Fitting a helical minibinder to a NUDIX domain

A site that mixes exposed hydrophobic side chains, charges of both signs and open stretches of backbone poses an awkward chemical problem: a binder must cover the greasy parts without stranding polar groups away from water. The target here, a NUDIX domain-containing protein from Actinomycetota, presents such a surface across its strands and loops. All structures and outcomes described below come from computation, and none from experiment.

The target sequence is: MAATHPASGPRRQRVAVYGLCEDSEDRVLLVRAAPYLTVAGQWFLPGGGLDHGEDPASGLRREFSEETGLEVDVGDLRGVLSDVFELPDGADLHTIRIIYDIRSFSGALRDEVDGSSDVARWVPIQEAWELPLRPYVRRALSELR

The starting binder, with 63 residues in three helices and their loops, is: METFEELIEKLPKMLGQDSPLFRKRALDFLKEAEKRIPKSGLSDKEFDKALIKYAIYKLSTGS

Each step applies two swaps to the working design, the best so far, and is compared with it. Swaps carry forward only when the prediction improves.

The first step makes L21->W and F29->L in helix 2, where both original residues rest against target Y36 and L21 also meets target P35. The modelled interaction gets weaker. The tryptophan keeps both partners, but L29 has no stable contact, so losing the phenylalanine ring may be the cost.

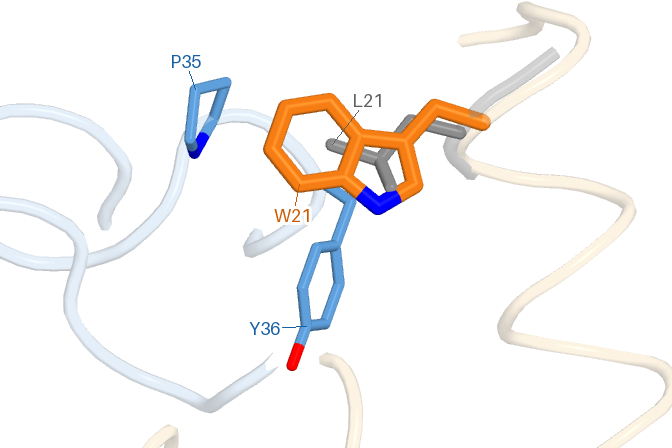
L21->W beside target P35 and Y36, with the old side chain gray, the new one orange and target residues blue. Here and below, any dashes link polar atoms that lie close in one sampled model; the text goes by what most predictions agree on, which may be fewer bonds.

Step 2 pairs T61->Y, removing a threonine that lies against target R14, with G62->I in the tail, which grazes target L37 and S116. The predicted interaction weakens. I62 reaches target R14, F85 and L93, but Y61 makes only glancing contacts and binder Y57 loses R14. The added bulk perhaps displaces existing packing.

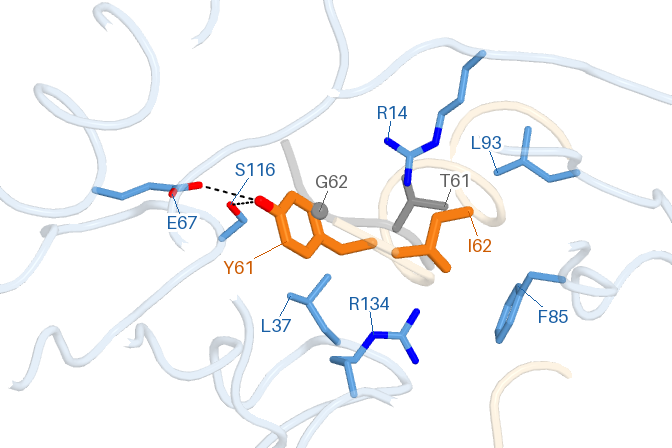
T61->Y and G62->I among target R14, L37, F85 and L93.

In step 3, L15->V shortens a helix 1 residue touching target T38 and P88, while Q17->V replaces a loop glutamine that hydrogen-bonds to the backbone of target Y36 and L37. The modelled interaction is essentially unchanged. V15 keeps only P88, V17 loses those bonds, and binder K53 gains contact with target R12. The contacts do not explain why the losses cost so little.

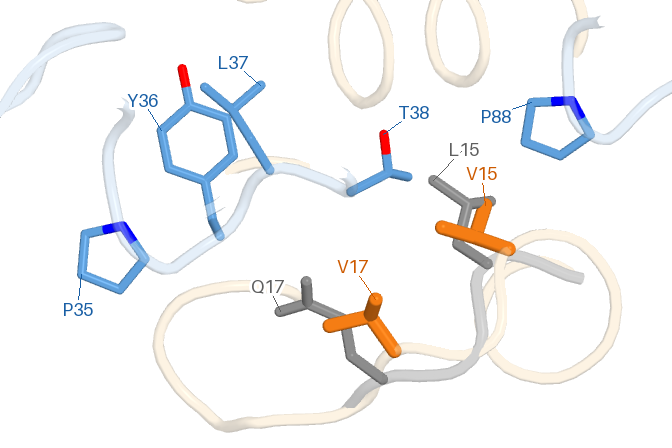
L15->V and Q17->V near target Y36, L37, T38 and P88.

Step 4 combines L15->M, at the leucine against target T38 and P88, with F29->A, at the ring against target Y36. The result is a weaker modelled interaction. M15 retains just P88, A29 loses contact, and binder Q17 and S60 each give up a hydrogen bond. Both variants lacking F29 fare worse, suggesting that its ring matters, though neither isolates it.

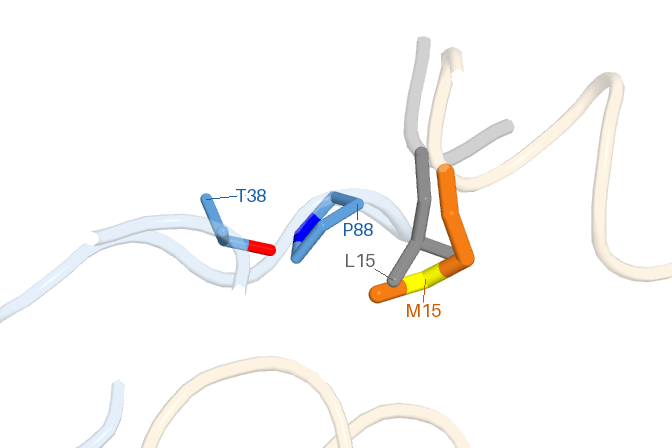
L15->M beside target T38 and P88.

Step 5 makes Q17->I and L59->K. The glutamine bonds to the backbone of target Y36 and L37; L59, in helix 3, leans on Y36 and pairs its backbone with that of target T38. The modelled interaction becomes much weaker. No reliable arrangement of the complex emerges, so new contacts cannot be read, but a charge in the leucine's hydrophobic place is a plausible cause.

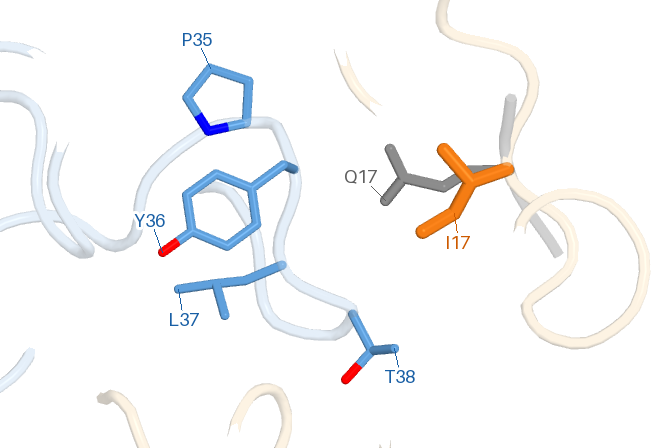
Q17->I near target P35, Y36, L37 and T38, with the variant laid onto the earlier design's pose.

Y57->F and S63->H make up step 6. The tyrosine lies across target R12, R14 and L93, while the terminal serine skims a region including target G47, G48 and G49. Predicted strength stays about level. F57 keeps all three partners, suggesting that the hydroxyl is dispensable, and H63 meets target F44 while its backbone bonds to R14.

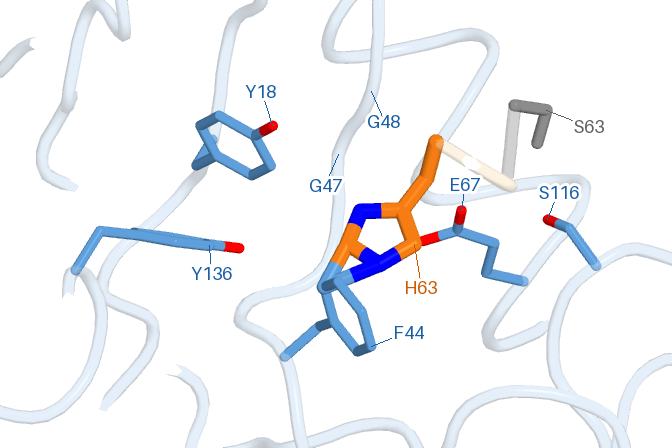
S63->H among target Y18, F44, G47, G48 and Y136.

Step 7 brings F22->Y, at a helix 2 residue brushing target Y36, and S63->D, at the serine loosely adjoining the target glycines. In the model, the interaction gets weaker. Y22 remains peripheral, D63 forms a salt bridge with target R14, and binder Q17 loses its bond to target L37. The bridge may not repay the cost of stripping water from a carboxylate.

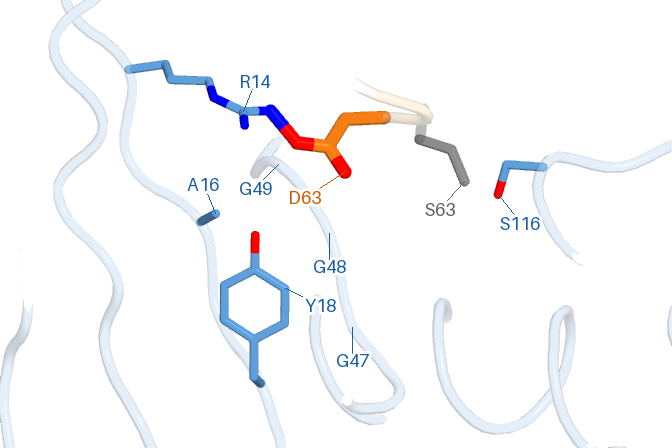
S63->D near target R14, G48 and G49.

Step 8 applies L15->I, where leucine meets target T38 and P88, and Y57->R, where tyrosine covers target R12, R14 and L93. The predicted interaction weakens sharply. I15 keeps only P88 and R57 only L93. Since valine at 15 lost the same contact without evident harm, the likelier cause is a positive charge replacing a ring beside two target arginines.

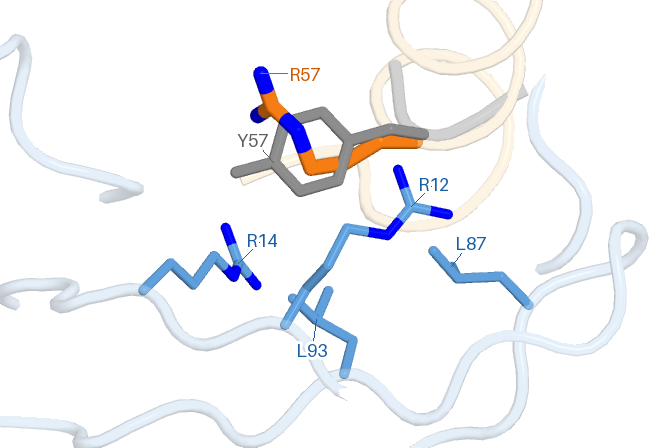
Y57->R beside target R12, R14, L87 and L93.

In step 9, K53->R alters a helix 3 residue in faint contact with target R12 and D89, and S63->N alters the serine near the target glycines. The modelled interaction gets stronger, and both swaps enter the working design. N63 nestles against target F44, G47 and G48, hydrogen-bonding to target Y136, to the backbone of target L45 and G47, and through its own backbone to target Y18. An amide both donates and accepts hydrogen bonds, so this network probably contributes more than R53, which touches the like-charged R12.

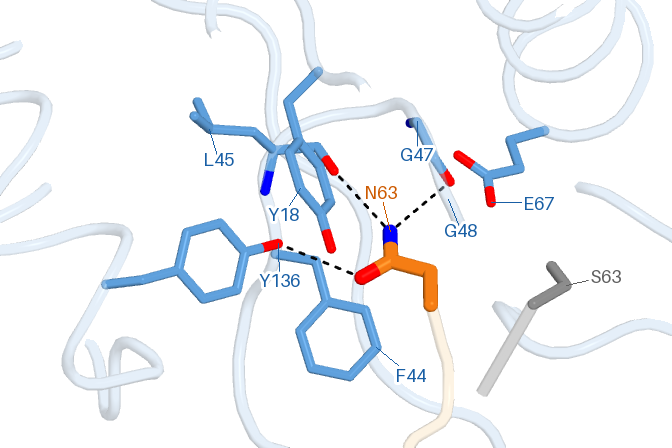
S63->N among target Y18, F44, L45, G47 and Y136, with the old binder laid onto the new pose.

Step 10 makes M14->L in helix 1, where methionine touches target D89, and R25->K in helix 2, where arginine lies on target Y36 and forms a salt bridge with target D114. The predicted interaction strengthens, and both are kept. L14 moves onto target P88, a more natural partner for a hydrocarbon. K25 preserves the arginine's contacts and adds a bond to the D114 backbone, while binder K24 gains its own bridge to D114. Either swap could be responsible.

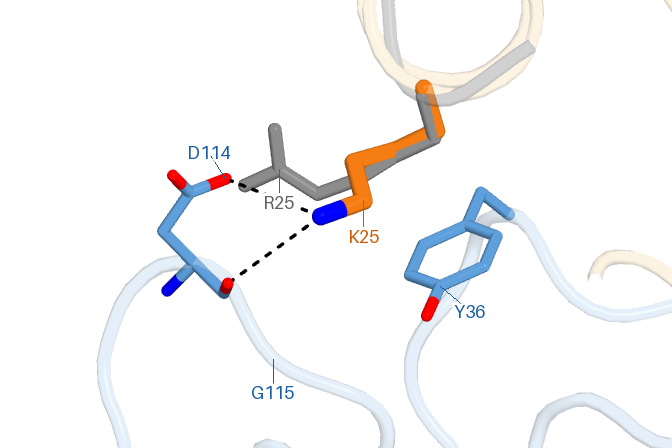
R25->K beside target Y36, D114 and G115.

Step 11 introduces K58->L, at the fringe of target Y36 and L37, and G62->P, at a glycine whose backbone now bonds to target S116. This weakens the modelled interaction. L58 stays marginal and P62 reaches target R14, V39, F85 and R134, but binder K25 loses its bond to the target backbone and Y57 parts from R14. As in step 2, a larger residue at 62 may unsettle its neighbours.

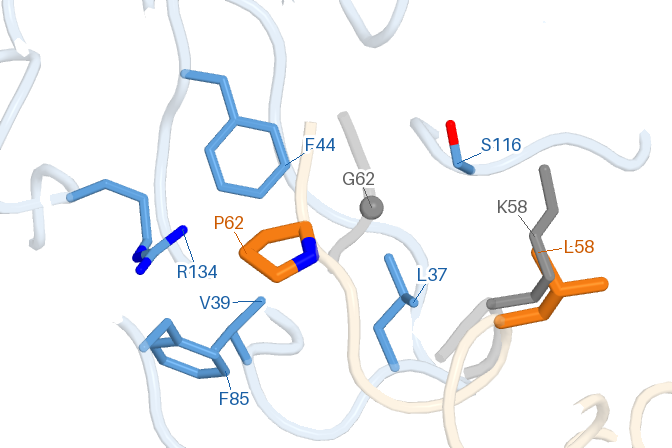
K58->L and G62->P near target L37, V39, F85, S116 and R134.

Step 12 joins S60->N to N63->S. The serine touches target P88 and bonds through its backbone to target T38; the asparagine holds the network around target Y18, G47 and Y136. Predicted binding gets weaker. N60 contacts target T38, L87 and P88, but S63 bonds only to target R14, so the lost network is the likely explanation.

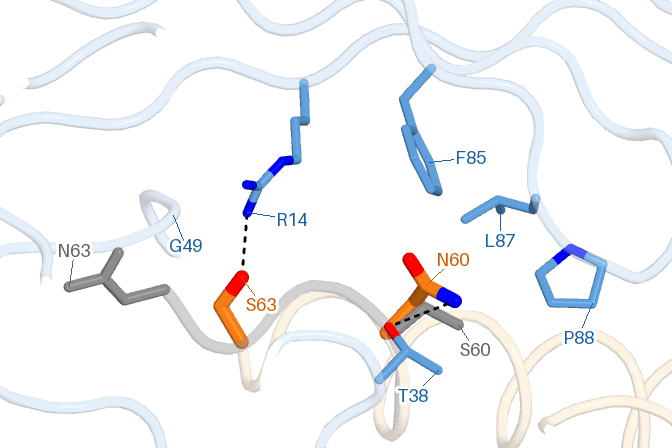
S60->N and N63->S near target R14, T38, L87 and P88, with the old binder laid onto the new pose.

In step 13, Q17->R replaces the glutamine bonded to target Y36 and L37, and R53->E reverses a charge now only skirting target P10, R12 and D89. The modelled interaction holds steady, and neither swap is kept. R17 bonds to the backbone of target P35 and L37, apparently standing in for glutamine, while E53 sits near the like-charged D89.

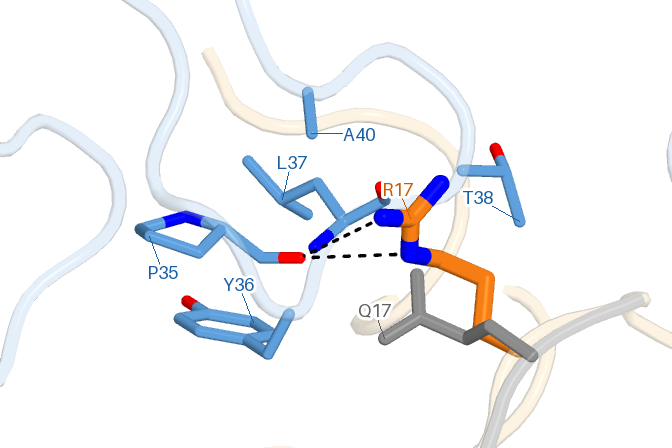
Q17->R beside target P35, Y36 and L37.

Step 14 makes L14->A, at the leucine on target P88, and Q17->E, at the glutamine bonded to target Y36 and L37. A weaker predicted interaction follows. A14 scarcely reaches P88, and E17 has no lasting contact. Alanine offers less surface and a carboxylate cannot donate hydrogen bonds, so both may contribute.

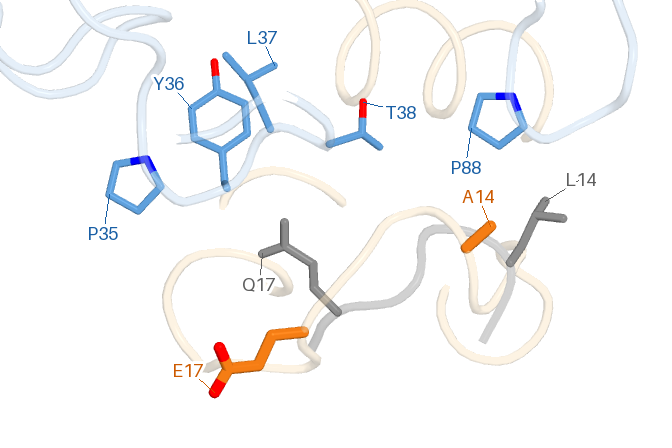
L14->A and Q17->E near target Y36, L37 and P88.

Step 15 combines Q17->I, removing the amide bonded to target Y36 and L37, with K24->R, at the lysine bridging to target D114. The modelled interaction grows stronger, and both swaps carry forward. I17 lies against target L37 and T38, R24 keeps the bridge, and binder F22 settles onto Y36. Hydrophobic contact seems able to replace the hydrogen bonds, which also points to L59->K as the trouble in step 5.

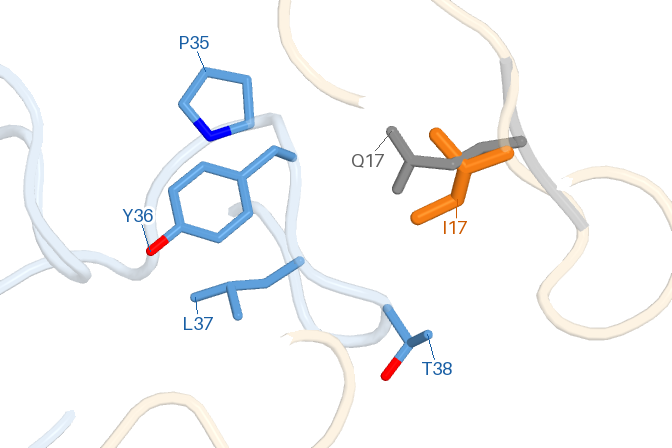
Q17->I beside target Y36, L37 and T38.

Step 16 makes I17->S, at the isoleucine against target L37 and T38, and N63->L, at the amide bonded to target L45, G47 and Y136. The predicted interaction gets far weaker. S17 makes no consistent contact, and binder F22 leaves target Y36. L63 keeps backbone bonds to target R14 and Y18 and still meets target F44, but its side chain cannot hydrogen-bond. Both losses probably count.

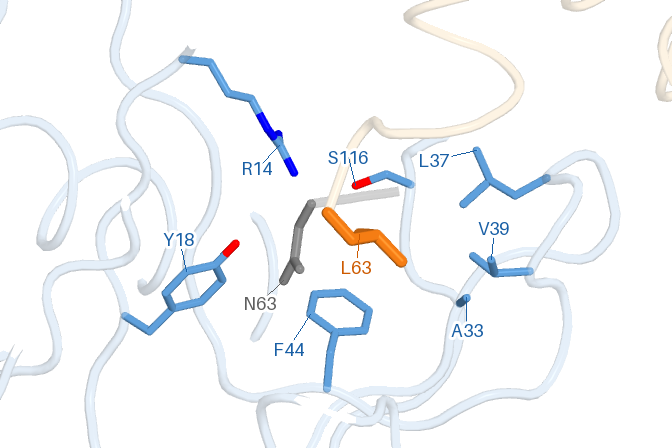
N63->L among target R14, Y18, A33, F44 and S116.

The best design overall is that of step 15, carrying M14->L, Q17->I, K24->R, R25->K, K53->R and S63->N. Its interface is confidently predicted, and its modelled interaction is much stronger than at the start.

Its sequence is: METFEELIEKLPKLLGIDSPLFRRKALDFLKEAEKRIPKSGLSDKEFDKALIRYAIYKLSTGN

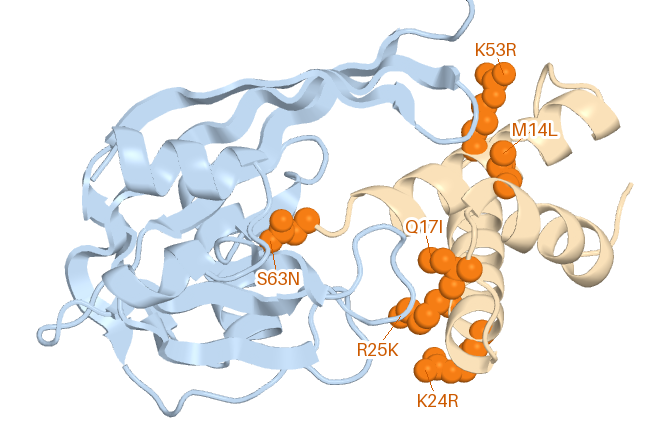
The final complex, with the target pale blue, the binder pale orange and side chains that differ from the start as orange spheres.

For this target, the predictions favor hydrophobic cover over two loops. Binder L21, F22, F29 and L59 surround target Y36, while binder L14, L15 and I17 between them cover target L37, T38 and P88. Position 17 also accommodates glutamine, arginine or valine. Positive side chains at binder 24 and 25 pair with target D114, and an aromatic ring at 57 spans target R12, R14 and L93. The backbone of binder L59 and S60 anchors to target T38, and asparagine at 63 supplies a neutral amide for target Y136 and the backbone of L45 and G47.

The predictions disfavor positive charge at binder 57 or 59, smaller residues at 29, replacement of the glycine at 62, aspartate or leucine at 63, and glutamate or serine at 17. Because every swap comes with a partner, each of these preferences remains an inference.